Engineer: The target is a bacterial BrnT family toxin: MELVFEWDPEKERENIEKHGVDFEAAERIFFDYCRMERYDDDSSEDEDRWQTMGEFDDVLFVVFTERGNAIRIISARIAEPFERRIYYGNSETHGWQRVNP

The starting antibody Fv, numbered sequentially along each chain, is: VH: EVQLQQSGPELVKPGASVKMSCKASGYTFTDYYIHWVKQKPGQGLEWIGFINPEKGKTKYNEKFKGKATLTSDKSSSTAYMELSSLTSKDSAVYYCARTLYFEDPLDYWGQGTTLTVSS VL: DVLMTQTPLSLPVSLGDQASISCRSSQSSILPIANRGLEWYLQKPGQSPKLLIYKVSNRFSGVPDRFSGSGSGTDFTLKISRVEAEDLGVYYCFQGMRKRKTFGGGTKLEIK

Predicted complex (target, then binder):
């Protein structure tokens, strides 16, 4: 399956200012074989939102949604230490699942 | 032993409201979401919504917004569902069930509460 | 919203037969884990539903190994290799990995 990505450039600018991460870097983690995903219950309202963690230089934490056949990136940041331990850990915890188990 | 004990049957008149309960035991109440499911006589299952007892957050199937109100009481380990403006279409068995996280399965169910709305 | 369609609506069997129940969703997700949120429940007569299978193919604790789930994308199947009397009831598939969680219409497994 071929992944297509999109985002709002204004949201990317705000994200770079706040977190120092651009959405091109966020896109790259979707090709991490060890990537994890989980449903973002807290931010899901009218649309389903998801959280993912993957490695591109650092472990990144990315919030996104599915729009048609595209992945729409909403925000991205460096993972916190607890999140990195989940990413490198052996078990799926706190609702996280490996994309490639 | 995990148990979800629901309140007894209700017979109510159209236009009234009813509040039913789901008391949890055998586990830490605030670690699990409580979901509610409707089943009309002889028909299938319909998801109503959930409450996160730890944070009080609720989410509803759009079909039930304005009809159902979900609350919980941490001190009694009890979840509640209130149904308002009752009509005969609300006559059903209502189940509560739990999940650990949103994406997890409904692993334990209550015994159901029968609601009859009759004129 | 995702519509979950089960077939057949009624499945008469003899004890010891293999049974197969189909569940089809009206759309799939481009996200692999969203498609894995498929579960199966059994409601025996006079009882509340009980979890059988989660994440497409994982048996819940205490579920006999004669039950197996499979599928991907939009098409999912529950198989019972040798039907026993305690397996009778209505089977529901369930899409749990979206904000609007949806049950299938049900399949009644009954003795011929």
């Amino acid at each position: 399956m071929e992944l297509v990505f999109e985002w709002d450039p204004e949201k990317e600018r705000e994200n770079i200012e706040k977190h120092g991460v651009d959405f091109e870097a966020a896109e790259r983690i979707f090709f991490d074989y060890c990537r994890m995903e989980r449903y973002d219950d807290d931010s899901s309202e009218d649309e389903d939102r998801w959280q993912t963690m993957g490695e591109f230089d650092d472990v990144l934490f990315v919030v996104f949604t599915e729009r048609g056949n595209a992945i729409r990136i909403i925000s991205a940041r460096i993972a916190e230490p607890f999140e990195r331990r989940i990413y490198y850990g052996n078990s799926e915890t706190h609702g996280w699942q490996r994309v490639n188990p | 032993e995990v148990q979800l004990q629901q309140s007894g049957p209700e017979l109510v008149k159209p236009g009234a409201s009813v509040k039913m309960s789901c008391k949890a035991s055998g586990y830490t109440f605030t670690d699990y979401y409580i979901h509610w499911v409707k089943q009309k006589p002889g028909q299938g299952l319909e998801w109503i919504g959930f409450i996160n007892p730890e944070k009080g957050k609720t989410k509803y199937n759009e079909k039930f917004k304005g009809k159902a109100t979900l609350t919980s009481d941490k001190s009694s380990s009890t979840a509640y569902m209130e149904l308002s403006s009752l009509t005969s279409k609300d006559s059903a068995v209502y189940y509560c069930a739990r999940t650990l996280y949103f994406e997890d399965p409904l692993d334990y169910w209550g015994q159901g509460t029968t609601l009859t709305v009759s004129s | 919203d995702v519509l979950m369609t089960q077939t057949p609506l009624s499945l008469p069997v003899s004890l010891g037969d293999q049974a197969s129940i189909s569940c089809r969703s009206s759309q799939s997700s481009i996200l692999p884990i969203a498609n894995r949120g498929l579960e199966w429940y059994l409601q025996k007569p006079g009882q509340s539903p009980k979890l059988l299978i989660y994440k497409v193919s994982n048996r819940f604790s205490g579920v006999p190994d004669r039950f197996s789930g499979s599928g991907s994308g939009t098409d999912f199947t529950l198989k019972i290799s040798r039907v026993e009397a305690e397996d009778l009831g209505v089977y529901y598939c369930f899409q749990g990995m979206r904000k609007r969680k949806t049950f299938g219409g049900g399949t009644k497994l009954e003795i011929k």

Analyst: All structures and binding effects here are model predictions, not experimental findings.

Engineer: The first candidate is heavy P53T, in CDR-H2, where the proline has no steady target contact. Should it bind worse than the starting baseline?

Analyst: No, it is predicted to bind about the same. Threonine makes no steady contact either, and although heavy K57 gains a salt bridge to target E45, the baseline stays.

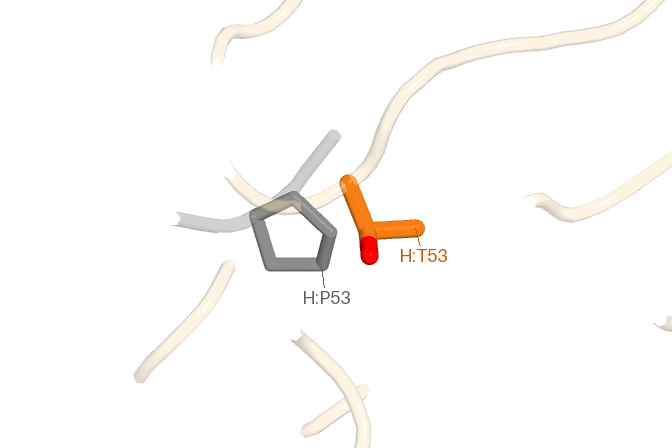
Heavy P53T, with no target residue close enough to draw; close-ups show old side chains gray, new ones orange and target residues blue. Each close-up shows one of several predicted models, with close polar atoms joined by dashes; some don't hold up in repeat predictions, and the text doesn't count them.

Engineer: Evaluate heavy Y101W with light I30P. The CDR-H3 tyrosine rests against target H94 and G95. The CDR-L1 isoleucine packs against target E66, N69 and A70, and its backbone hydrogen-bonds to E66.

Analyst: A worse binder, by prediction. Tryptophan keeps the tyrosine's contacts, but proline touches only target M1. Lacking a backbone NH, it cannot donate a hydrogen bond to E66, which may explain the loss, though the changes are not separated.

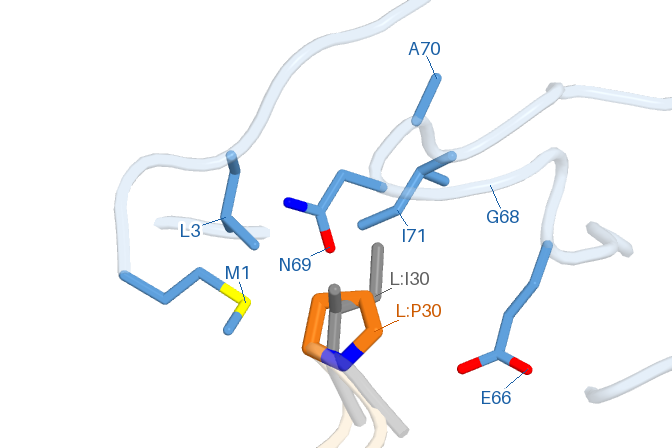
Light I30P with target M1, E66, N69 and A70.

Engineer: Is heavy E103R an upgrade? This CDR-H3 glutamate only grazes target R38, Y39, G95 and Q97.

Analyst: No, a large predicted downgrade, with no reliable pose to inspect. Reversing the charge near target R38 may turn attraction into repulsion.

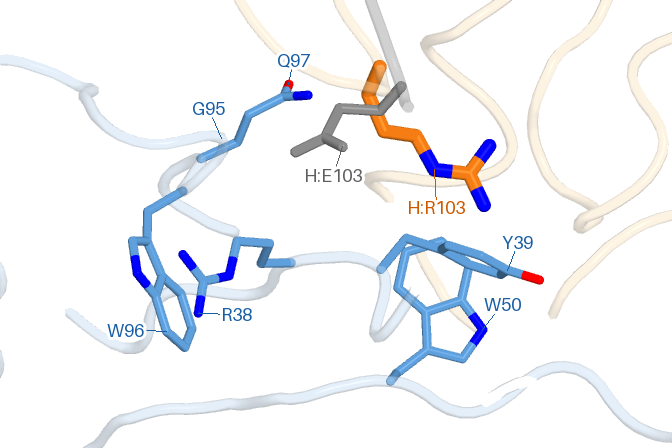
Heavy E103R with target R38, Y39, G95 and Q97.

Engineer: If we swap in light I30A/R98N, does the hold change? Light I30 sits against target E66, N69 and A70, while light R98, in CDR-L3, brushes target Y39, D48 and E66.

Analyst: Yes, it is predicted to weaken. Alanine keeps the backbone bond to target E66 but loses the packing, and asparagine hardly reaches the target. Light A34 also leaves target W50. Lost hydrophobic bulk or lost positive charge near acidic residues could be responsible.

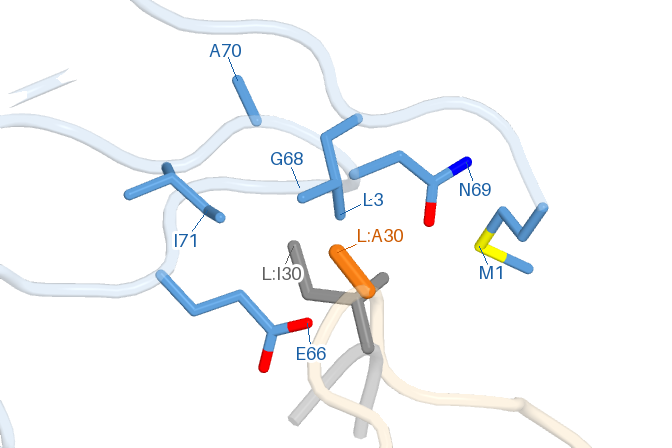
Light I30A with target E66, N69, A70 and I71.

Engineer: Is heavy K57I with light S29Y harmful or helpful? The CDR-H2 lysine hydrogen-bonds to the backbone of target D41 and D42, and the CDR-L1 serine to target E66.

Analyst: Very harmful in the prediction, and no pose is trustworthy. Isoleucine's side chain cannot hydrogen-bond, and tyrosine may be too large for the serine's place. Either could be at fault.

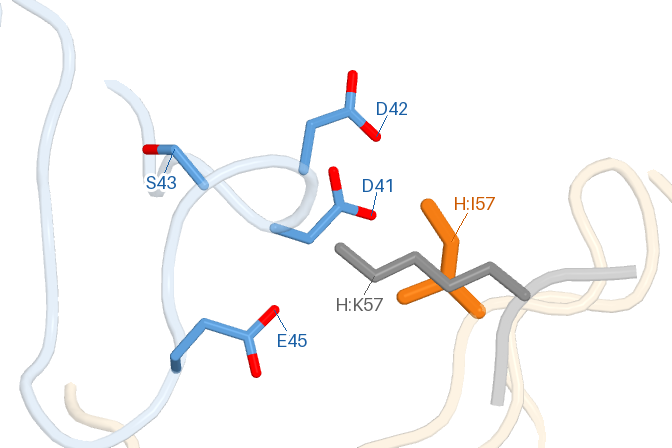
Heavy K57I with target D41, D42, S43 and E45.

Engineer: Should light S29Q, replacing only that serine bonded to target E66, bind worse than the baseline?

Analyst: Yes, it is expected to bind far worse, again without a dependable pose. Glutamine can donate hydrogen bonds too, so the site probably needs serine's short reach as well as its polarity.

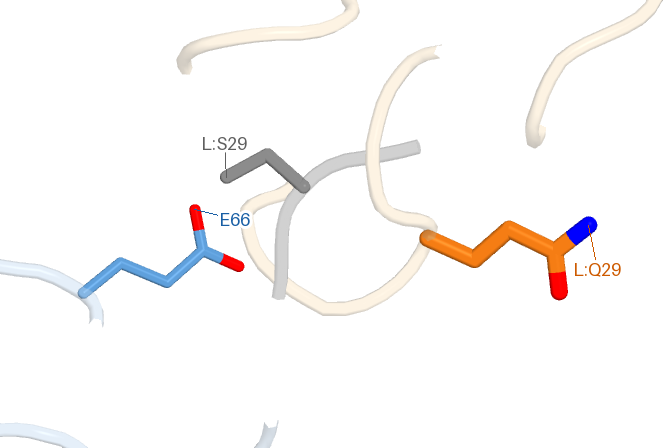
Light S29Q laid onto the earlier design's pose, with target E66.

Engineer: Evaluate heavy Y101R with light I33V. The tyrosine lies against target H94 and G95, and the CDR-L1 isoleucine against target E37 and Q97.

Analyst: A better predicted binder, and the new baseline. Valine keeps both contacts and adds target W50, while heavy K57 forms a salt bridge with target E45. Arginine still touches target H94 but brings positive charge close to target R38. The smaller valine may seat its loop better, though neither change can be credited alone.

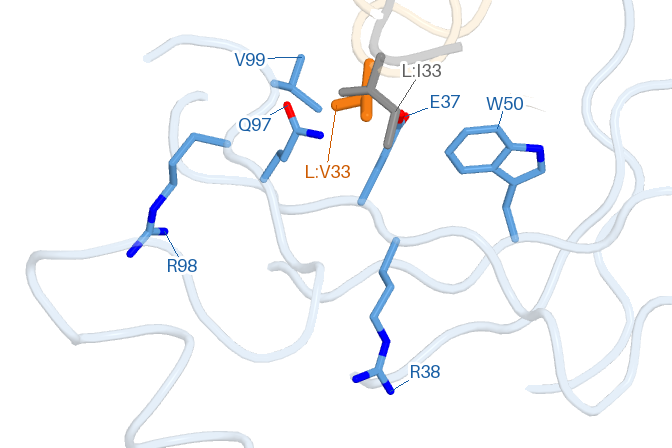
Light I33V with target E37, W50 and Q97.

Engineer: Is light N35S/R36N an upgrade? In CDR-L1, N35 has no steady contact, while R36 hydrogen-bonds to the backbone of target R98 and V99 and leans on target P101.

Analyst: No, a predicted downgrade. Neither new residue engages steadily, and light V33 loses target W50. Asparagine is probably too short to reproduce arginine's hold on the target's C-terminal tail.

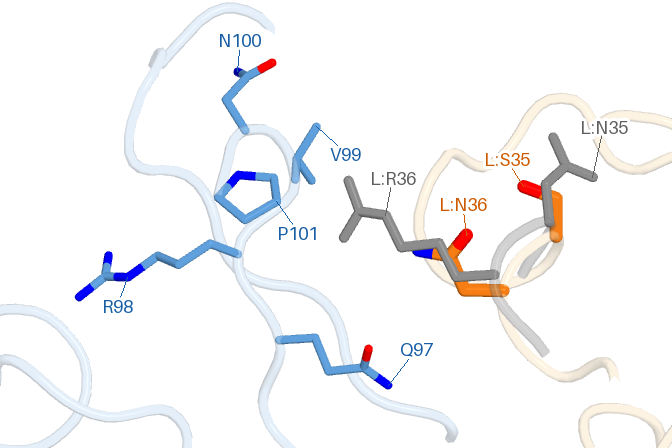
Light N35S/R36N with target Q97, R98, V99 and P101.

Engineer: If we swap in light N35S alone, at that position without steady contact, is the hold any different?

Analyst: Not really; the predicted hold is the same, so the baseline stays. Serine makes no steady contact either. That points to light R36N as the cause of the previous loss.

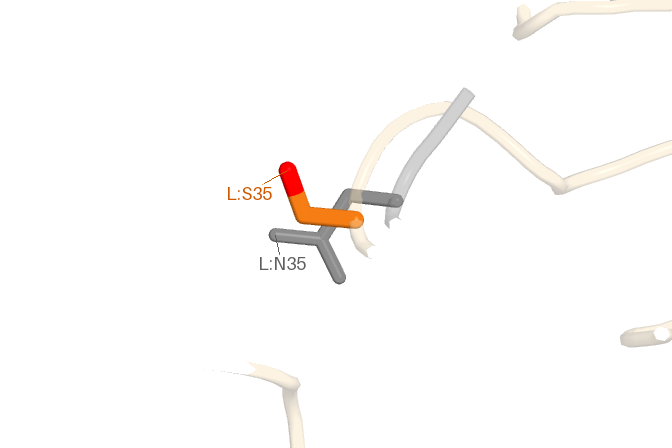
Light N35S, with no target residue close enough to draw.

Engineer: Is heavy R101P with light R36N harmful or helpful? Heavy R101 touches target H94 near target R38, and light R36 holds the tail.

Analyst: Neither; it is computed to be roughly neutral and is not kept. Proline has no steady contact, and asparagine hydrogen-bonds to target Q97 instead of R98 and V99. Relief of the repulsion near target R38 may offset a weaker grip on the tail.

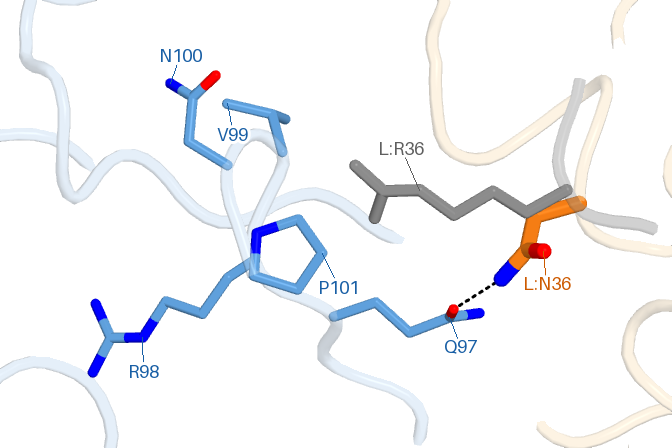
Light R36N with target Q97, R98, V99 and P101.

Engineer: Should heavy R101P with light R100Q bind worse than the baseline? The heavy arginine sits by target H94 and R38, and the light one, in CDR-L3, has no steady contact.

Analyst: No, it is predicted to bind better and becomes the baseline. Neither new residue contacts the target steadily, but CDR-H2 engages differently: heavy F50 packs against target D41, and heavy N52 hydrogen-bonds to target D42, while heavy Y33 loses its bond to D41. Removing a like charge and stiffening CDR-H3 could help, but the glutamine may contribute too.

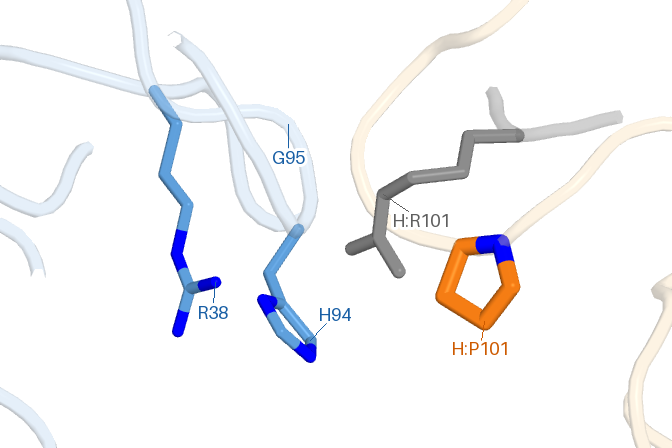
Heavy R101P with target R38, H94 and G95.

Engineer: Evaluate light S29A/P32I. The serine bonds to target E66, and the CDR-L1 proline rests on target V99.

Analyst: A far worse binder in the model. Isoleucine still meets target V99, but alanine hardly touches E66. Light V33 also loses target W50, and heavy K55 its salt bridge to target D42. The missing hydroxyl is a likely cause, though losing proline may also loosen the loop.

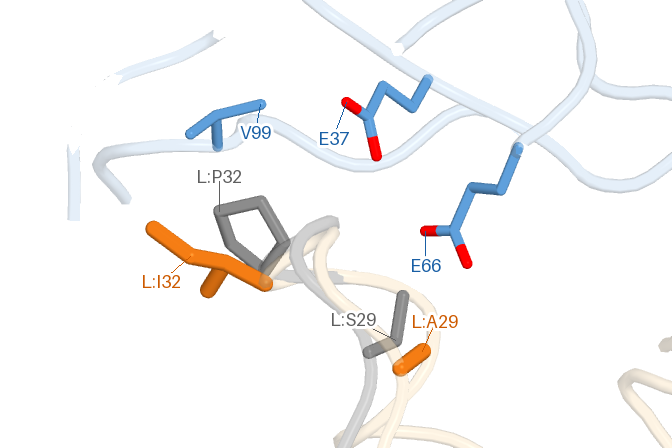
Light S29A/P32I with target E37, E66 and V99.

Engineer: Is light K99Y an upgrade? This CDR-L3 lysine packs against target D46 and hydrogen-bonds to the backbone of target E45 and D46. Its own backbone bonds to target Y39 and D48.

Analyst: No, a large predicted downgrade. Tyrosine contacts target E45 and keeps the bond to D48, but loses Y39 and D46. A neutral, rigid ring probably suits this acidic loop less than a flexible, positive side chain.

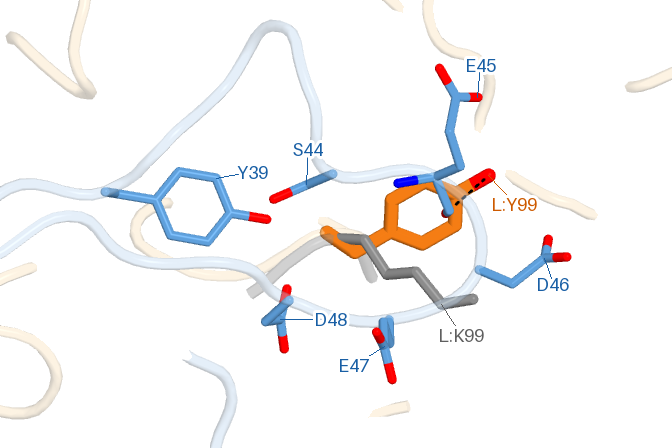
Light K99Y with target Y39, E45, D46 and D48.

Engineer: If we swap in heavy K59Q, does the hold change? This CDR-H2 lysine bonds to the backbone of target D41, D42 and S44 and forms a salt bridge with target E45.

Analyst: Not really; predicted binding is similar, and the baseline stays. Glutamine merely brushes target S44, but heavy K57 now bonds to that residue's backbone, and heavy Y33 to target D42. These neighbors may compensate.

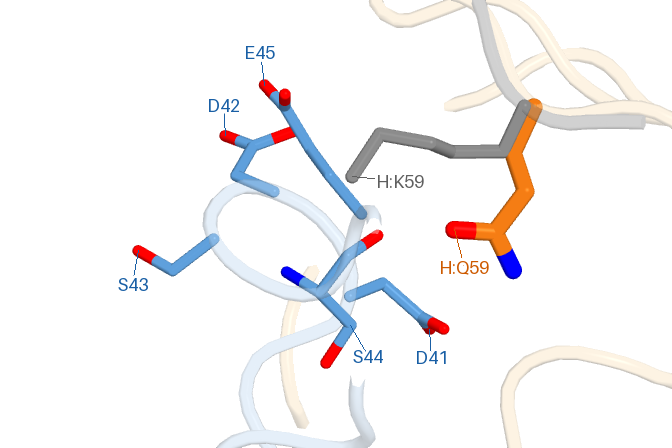
Heavy K59Q with target D41, D42, S44 and E45.

Engineer: Is light R36E harmful or helpful? The arginine holds the tail at target R98, V99 and P101.

Analyst: Harmful, the model predicts. Glutamate makes no steady contact, probably because it is shorter and cannot donate hydrogen bonds to backbone carbonyls.

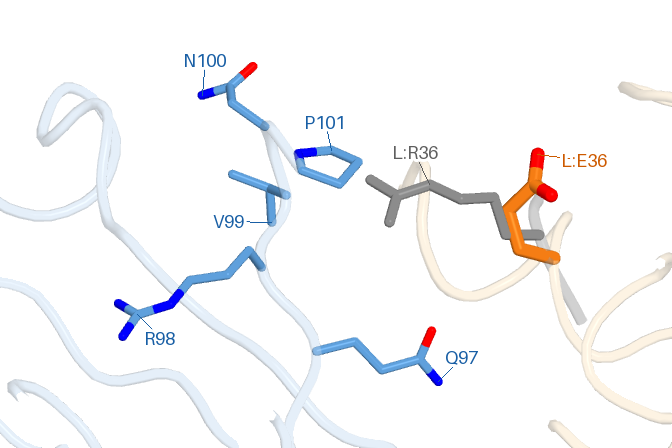
Light R36E with target R98, V99 and P101.

Engineer: Should light L31N bind worse than the baseline? This CDR-L1 leucine packs against target W50, F64 and E66.

Analyst: Yes, it is expected to bind worse. Asparagine hydrogen-bonds to target E37 but gives up the packing, and light P32 loses target V99. The polar bond apparently cannot replace hydrophobic cover over the aromatic rings.

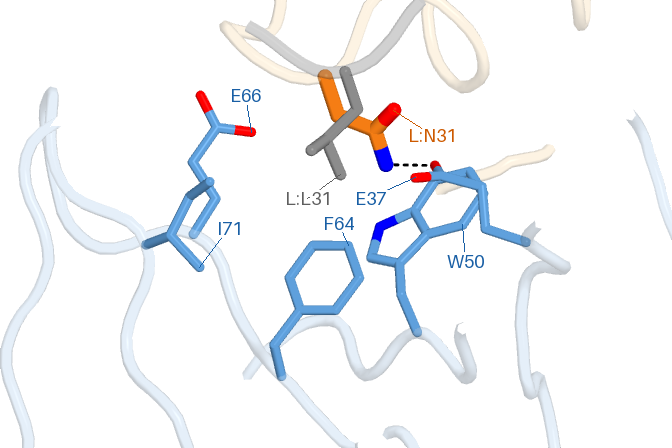
Light L31N with target E37, W50, F64 and E66.

Engineer: Evaluate heavy D104S, at a CDR-H3 aspartate with no steady target contact.

Analyst: A better predicted binder, so it becomes the baseline. Serine has no steady contact either, and the contacts do not explain the gain. Shedding negative charge might help against an acidic target.

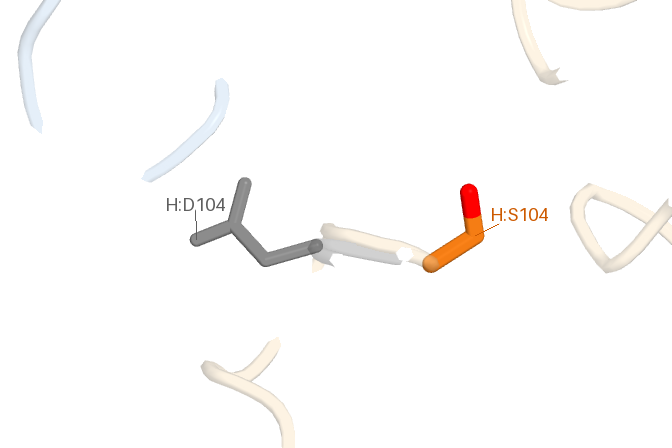
Heavy D104S, with no target residue close enough to draw.

Engineer: Is light K99R an upgrade? The lysine lies against target D46 and hydrogen-bonds with target Y39, E45 and D48.

Analyst: No, more of a predicted sidegrade, and it is not kept. Arginine preserves those bonds and spreads across target S44, E47 and D48, while heavy K59 loses its salt bridge to target E45. Either long, positive side chain seems to fit.

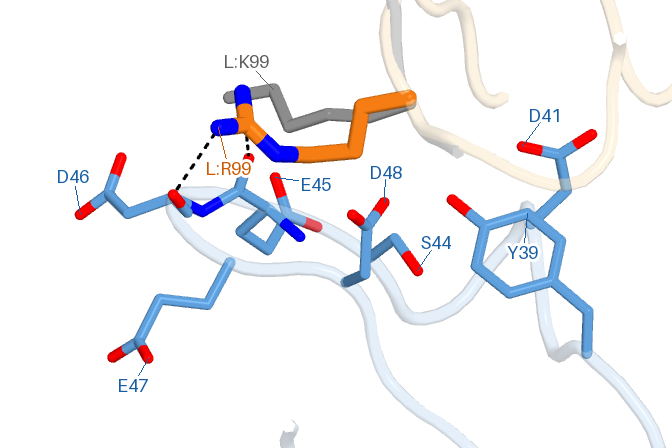
Light K99R with target Y39, S44, E45, D46, E47 and D48.

Engineer: Which design is best overall?

Analyst: The last baseline, carrying heavy Y101P/D104S and light I33V/R100Q. It is predicted to bind far better than the start, with a confidently modelled interface: VH: EVQLQQSGPELVKPGASVKMSCKASGYTFTDYYIHWVKQKPGQGLEWIGFINPEKGKTKYNEKFKGKATLTSDKSSSTAYMELSSLTSKDSAVYYCARTLPFESPLDYWGQGTTLTVSS VL: DVLMTQTPLSLPVSLGDQASISCRSSQSSILPVANRGLEWYLQKPGQSPKLLIYKVSNRFSGVPDRFSGSGSGTDFTLKISRVEAEDLGVYYCFQGMRKQKTFGGGTKLEIK

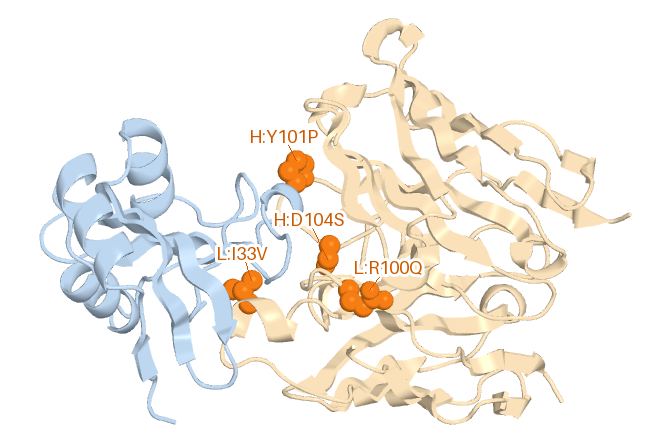
The final complex, target pale blue and binder pale orange, with side chains that differ from the start as orange spheres.

Engineer: What does this target want from a binder?

Analyst: The predictions favor a CDR-L1 with a small hydroxyl at light S29 for target E66, hydrophobic bulk at light I30 beside it, and nonpolar light L31 and V33 against target W50. Light R36 supplies a long hydrogen-bond donor for the tail.

For the acidic stretch from target D41 to D48, they favor lysine or arginine at light 99. Heavy K55, K57 and K59 also line that stretch, though heavy 59 tolerates glutamine. In CDR-H3, heavy F102 packs against target R38 and D40, and the preferred loop has proline at heavy 101, glutamate at 103 and serine at 104.

They argue against arginine at heavy 103, replacing light S29, a polar residue at light 31, shorter side chains at light 36, and tyrosine at light 99.